User: How can a small binder grip a site that combines the polar backbone of a strand edge, exposed hydrophobic side chains and an arginine-bearing helix? The target is the tRNA threonylcarbamoyladenosine biosynthesis protein TsaE from Bacillaceae, and the binder has 69 residues.

Target sequence: MVAWKLIVETSDEMKRLARCLGEVLKAGDCVALYGGLGIGKTTFTQGLAQGLGIAKPVNSPTFTLVKEYQGRLPLYHMDLYRLEDPTEELGLEEYWDGDGVVVIEWPEIIRQWLPEDRLDVSMARAQGERRVVSIEATGPRSRRRVSDWMAALGRRDTGSEES

Starting binder: QESREEIRRMLAAYARLYVAAEKAEAEIRGGKAHVSIEVPGQPPPPFTISLEEFAEFLRFAEEFRAERQ

A model of the two together, with the target as the first chain:
Amino acid sequence: MVAWKLIVETSDEMKRLARCLGEVLKAGDCVALYGGLGIGKTTFTQGLAQGLGIAKPVNSPTFTLVKEYQGRLPLYHMDLYRLEDPTEELGLEEYWDGDGVVVIEWPEIIRQWLPEDRLDVSMARAQGERRVVSIEATGPRSRRRVSDWMAALGRRDTGSEES
Amino acid sequence: QESREEIRRMLAAYARLYVAAEKAEAEIRGGKAHVSIEVPGQPPPPFTISLEEFAEFLRFAEEFRAERQ
Repeated sequence: MVAWKLIVETSDEMKRLARCLGEVLKAGDCVALYGGLGIGKTTFTQGLAQGLGIAKPVNSPTFTLVKEYQGRLPLYHMDLYRLEDPTEELGLEEYWDGDGVVVIEWPEIIRQWLPEDRLDVSMARAQGERRVVSIEATGPRSRRRVSDWMAALGRRDTGSEES
Repeated sequence: QESREEIRRMLAAYARLYVAAEKAEAEIRGGKAHVSIEVPGQPPPPFTISLEEFAEFLRFAEEFRAERQ
């Protein structure tokens, strides 16, 4: 098992990191977001949505399980925080078999039903307001997406930050 | 021109080692990837590459995974 770690210092950096991912995602991709309350999952989703070209505010679907947005691809934003029984007939699998991108906050309760090939993004607190973002690709599609993501990040970092 | 080919050969060699290793880590900071590859015996020294080179390293790794089957 291999994980790539990024140190993120601010919420703006979190959004920029996620924006680069949104720019490279393809139909059928699934992104699972792990971490505690207030760690930055919704901030990441907002940045990802910006990378898909979604101009509308993206907020957690606290009272519904899924919200749909339209960018260059459909975005299905799921928040499973309130889901108590994963055996209820929710039909969530239809979304990742579909035509867009799925982003799942609090995926733990349905972990055994997640797509085998997905991108797992975990966030943990570090010193101060810093976050450690750990990236794990579980199959060939997601591994290719990580390569695309790092390339996008590299192109943006050539714009000097030291001057 | 020649230094770019040397870098690509280095990335491919590291990617072969990474695919054969059971553990690898990278910390991404300051626009660079700081990579370590754990293999039995005498592991290579950690190395630092740009994010674009890291993306290429990952692409080489996928090519070599496909070759193993």

Reply: The starting design pairs its first strand with the target's strand at K5, lays its second helix along the target helix from R143 to G154, and surrounds target W4 with side chains. Every structure here is computed, and every outcome is judged from those modelled interfaces rather than measured.

User: What does the binder mutation L58T do?

Reply: L58, in the second helix, packs against target W4, V146 and S147. The mutation brings a large predicted loss, and no reliable binding pose emerges. Threonine is shorter, more polar and less suited to helices, so it probably fills this hydrophobic spot poorly.

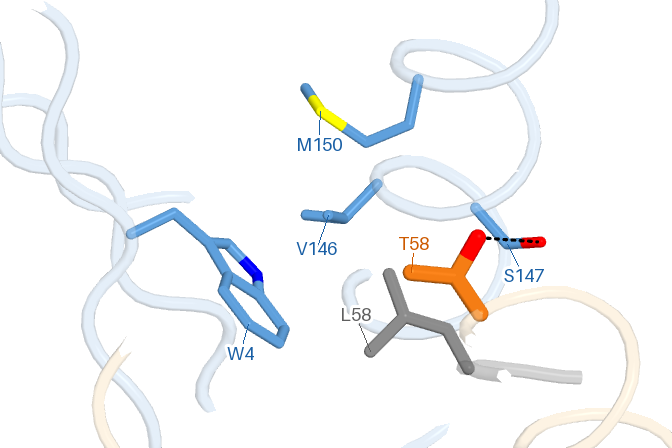
L58T near target W4, V146, S147 and M150, with the old side chain gray, the new one orange and target residues blue. Dashes in these pictures mark polar contacts in a single prediction; some don't hold up in repeat predictions, and the text doesn't count them.

User: And E25G?

Reply: E25, in the first strand, only grazes target A3 and W4. The variant is predicted to bind far worse, with its placement uncertain. Such faint contacts hardly explain that, but glycine's flexibility may loosen the pairing strand.

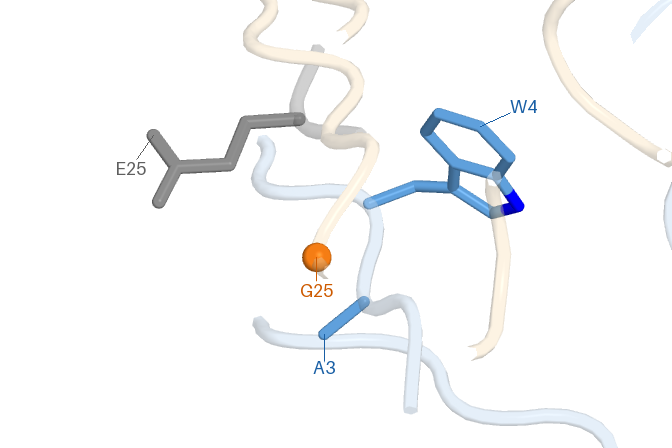
E25G laid onto the earlier pose, beside target A3 and W4.

User: What about A26I with R59E?

Reply: A26 rests on target W4 and shares a backbone hydrogen bond with K5, while R59, in the second helix, hydrogen-bonds to target S147. Together the mutations are expected to reduce affinity sharply, and no convincing pose remains. Isoleucine may crowd the tryptophan, though the charge reversal could also contribute.

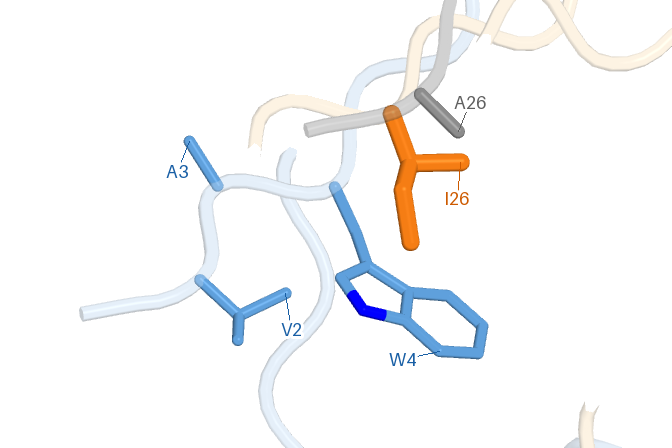
A26I beside target V2, A3 and W4.

User: Suppose A26Q is paired with I28W?

Reply: Like A26, I28 bonds to the backbone of target K5, and its side chain meets target L6 and M150. This pair gives a large predicted loss, with no dependable pose. Two bulkier side chains may hold the strands apart, but their effects cannot be separated.

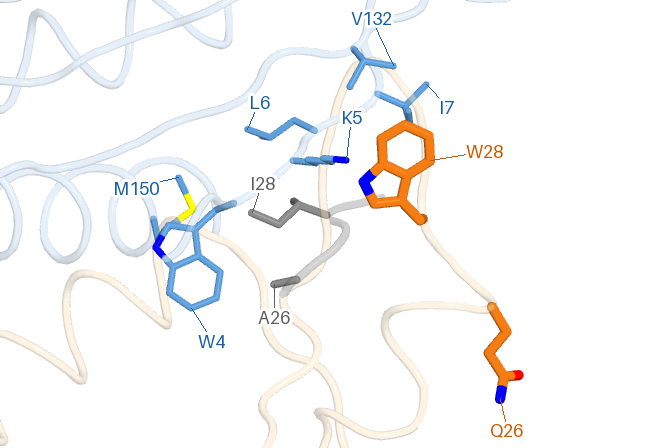
I28W and A26Q laid onto the earlier pose, near target W4, K5, L6, I7, V132 and M150.

User: How does E2L fare?

Reply: E2 sits in a loop at the binder's N-terminus, without lasting target contact. The variant is predicted to bind better and becomes the current lead. Leucine makes no steady contact either, so the interface offers no explanation.

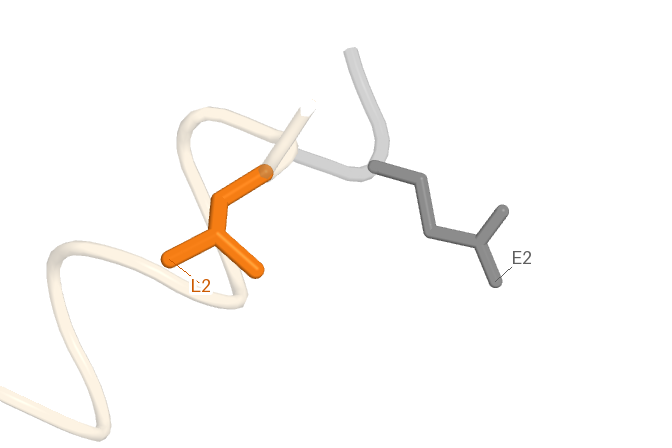
E2L, with the old binder laid onto the new pose and no target residue close enough to draw.

User: What happens with Y18D?

Reply: Y18 reaches from the first helix to target V2 and W4. Predicted affinity falls steeply. Aspartate has no sustained contact with the target, probably because a short, charged group cannot replace an aromatic ring on this hydrophobic patch.

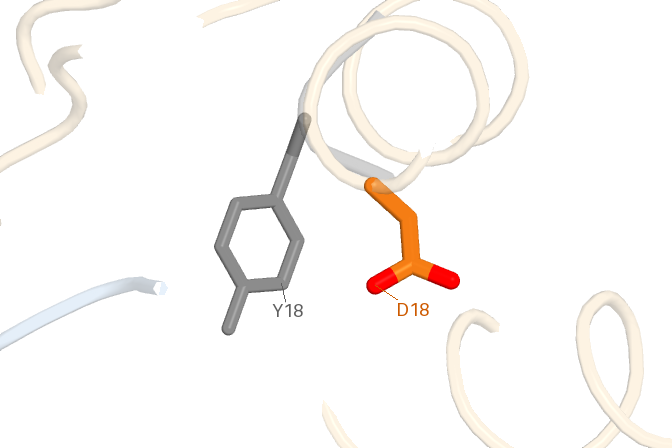
Y18D, with the old binder laid onto the new pose and no target residue near enough to show.

User: And I28V?

Reply: I28 touches target L6 and M150 while bonding to the K5 backbone. The variant is predicted to bind worse. Valine keeps K5 and L6 but misses M150, and binder Y18 loses target W4. Removing one carbon may alter how the binder seats.

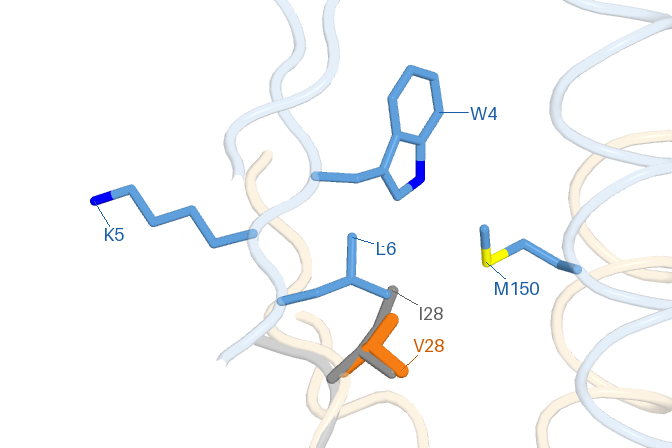
I28V among target W4, K5, L6 and M150.

User: What does R29H do?

Reply: R29, in the first strand, has no consistent partner on the target. The mutation is expected to enhance affinity, and it joins E2L in the current lead. Histidine packs on target I7 and hydrogen-bonds to E9, while binder E27 also gains contact with I7. The compact, polar ring seems to suit these neighbours and extend the strand interface.

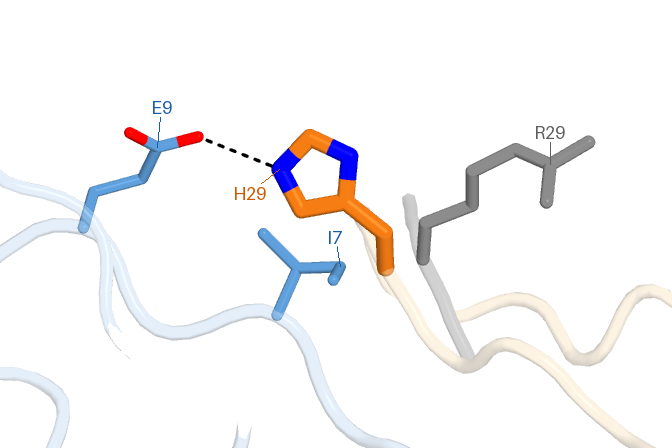
R29H beside target I7 and E9.

User: How about E62F?

Reply: E62, in the second helix, lies against target R143 and forms a salt bridge with it. A large predicted loss follows, and the binder has no trustworthy pose. Phenylalanine cannot supply that negative charge, which may also offset the repulsion between binder R65 and target R143.

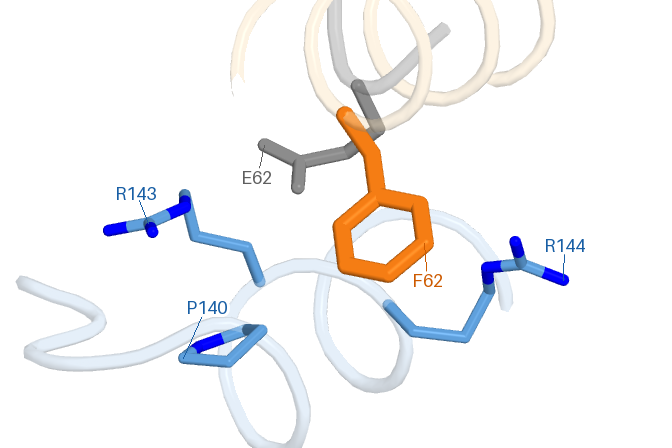
E62F near target P140, R143 and R144.

User: What if A24S and I28V come together?

Reply: In the current lead, strand residue A24 packs on target W4, while I28 touches target L6 and bonds to the backbone of both K5 and I7. The variant is predicted to bind much worse. Serine only brushes target M1 and V2, and valine keeps K5 and L6 but loses the I7 bond. The contacts from binder Y18 to target W4 and binder H29 to target E9 also disappear. The strand seems to loosen at both ends, and either mutation could contribute.

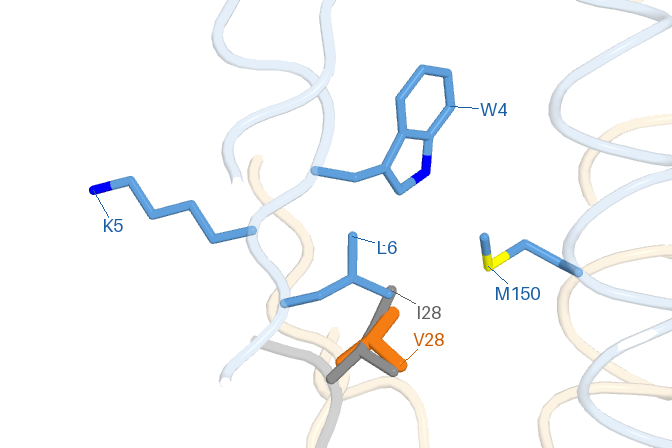
I28V beside target W4, K5, L6 and M150.

User: And K32R with E52L?

Reply: K32, in the second strand, makes no steady target contact, and E52, in the second helix, touches target G154. The pair yields a predicted gain, and both mutations enter the current lead. R32 still has no lasting partner, whereas L52 covers target A151, G154 and R155. Leucine plausibly suits the small residues and the arginine's hydrocarbon stem, although neither mutation is tested alone.

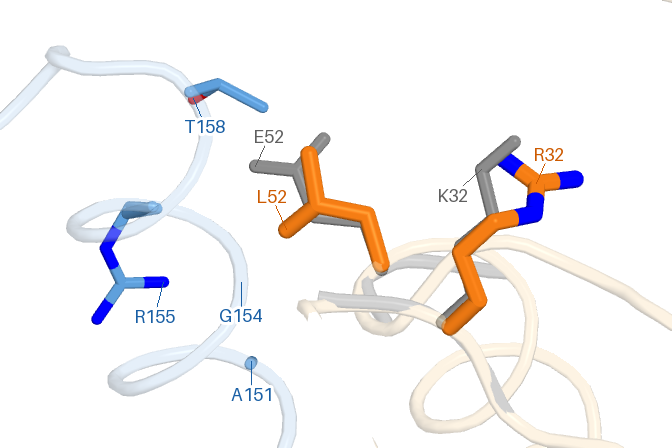
E52L and K32R, with target A151, G154, R155 and T158.

User: What comes of A55E?

Reply: A55, in the second helix, nestles against target M150 and A151, with a backbone hydrogen bond to S147. The mutation is expected to reduce affinity greatly, and the pose becomes unreliable. Where the helices approach so closely, there is probably no room for a long, charged side chain.

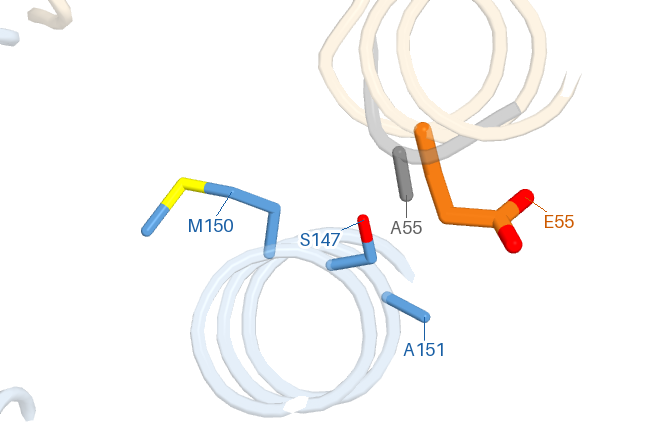
A55E against target S147, M150 and A151.

User: How does I28V with R59D compare?

Reply: I28 still meets target K5, L6 and I7, while R59 now only skims target S147. The result is a large predicted loss. Valine retains those contacts and aspartate hydrogen-bonds to S147, but binder A24 leaves target W4 and binder L52 leaves target R155. Valine is a suspect given its earlier showing, though this pair cannot settle it.

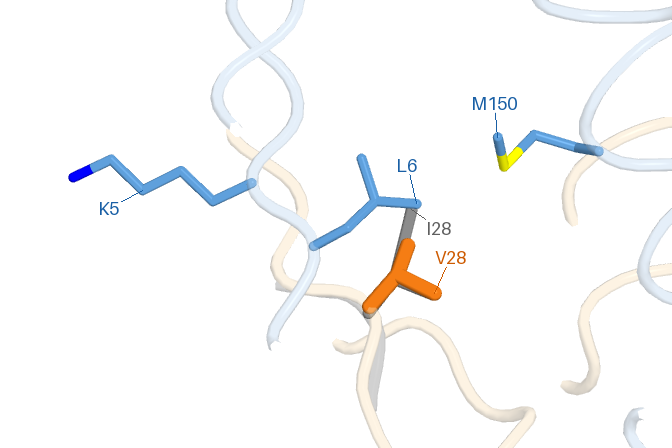
I28V near target K5, L6 and M150.

User: And I28V alone in the current lead?

Reply: Here too, I28 packs on target L6 between backbone bonds to K5 and I7. The variant is predicted to bind far worse, so valine alone suffices for a large loss. Its own contacts survive, but binder Y18 and A24 both lose target W4. Isoleucine may help position the binder around that tryptophan.

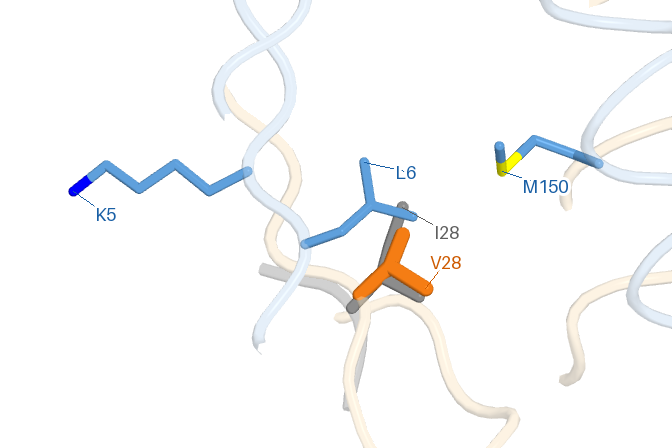
I28V alongside target K5, L6 and M150.

User: What about R4P with I28V?

Reply: Binder R4, early in the first helix, has no steady target contact, and I28 meets target K5, L6 and I7. Predicted affinity drops sharply. Proline gains no partner and valine keeps its three, but binder A24 again loses target W4. Valine could account for the loss, leaving proline's effect unclear.

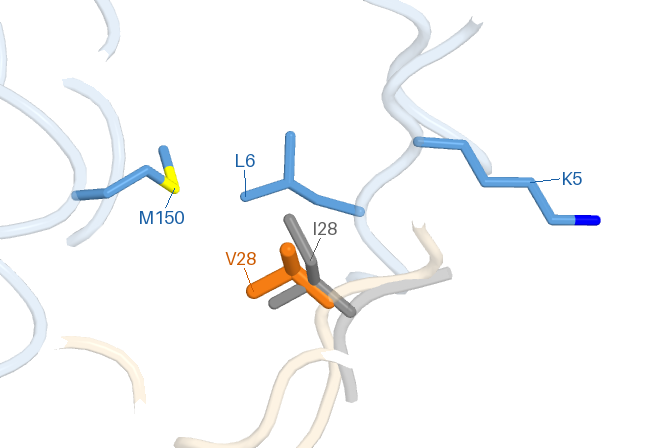
I28V with target K5, L6 and M150.

User: And R59D by itself?

Reply: R59 has only glancing contact with target S147. Predicted binding is essentially unchanged, so the current lead stays. Aspartate hydrogen-bonds to S147 while binder L52 loses target R155, changes that may cancel. This suggests that valine drives the loss when R59D accompanies I28V.

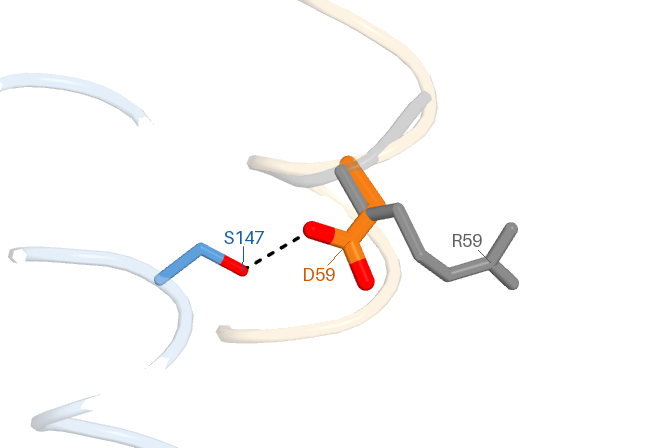
R59D beside target S147.

User: Which design is best overall?

Reply: The one carrying E2L, R29H, K32R and E52L, which has a confidently modelled interface and is predicted to bind far better than the start.

Final binder: QLSREEIRRMLAAYARLYVAAEKAEAEIHGGRAHVSIEVPGQPPPPFTISLLEFAEFLRFAEEFRAERQ

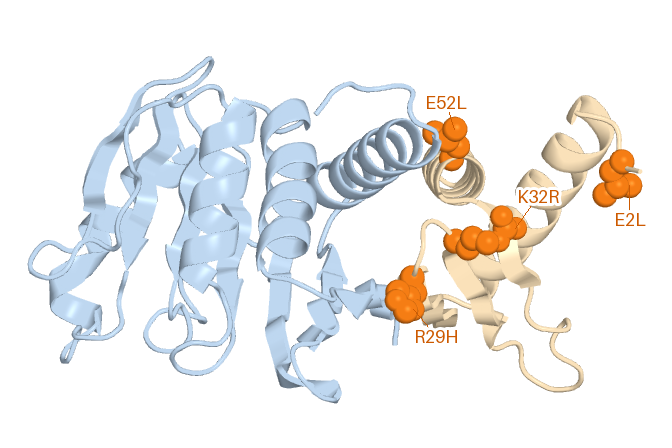
The final complex, with the target pale blue, the binder pale orange and side chains that differ from the start as orange spheres.

User: What does this target want from a binder?

Reply: The predictions favor a strand that pairs with the backbone of target K5 and I7, with isoleucine at binder position 28 over target L6 and histidine at 29 reaching target I7 and E9. They favor enclosing target W4 with binder Y18, F54 and L58 and the small A24 and A26, though F54 is untested and those alanines change only alongside other mutations.

Along the target helix, the models favor a small residue at binder position 55, glutamate at 62 facing target R143, and probably leucine at 52, beside L51, near target G154. Position 59 tolerates arginine or aspartate.

They disfavor glycine at binder position 25, valine at 28, a long charged side chain at 55, short polar replacements at 18 or 58, and phenylalanine in place of the salt bridge at 62. Added bulk at 26 and 28 also looks risky.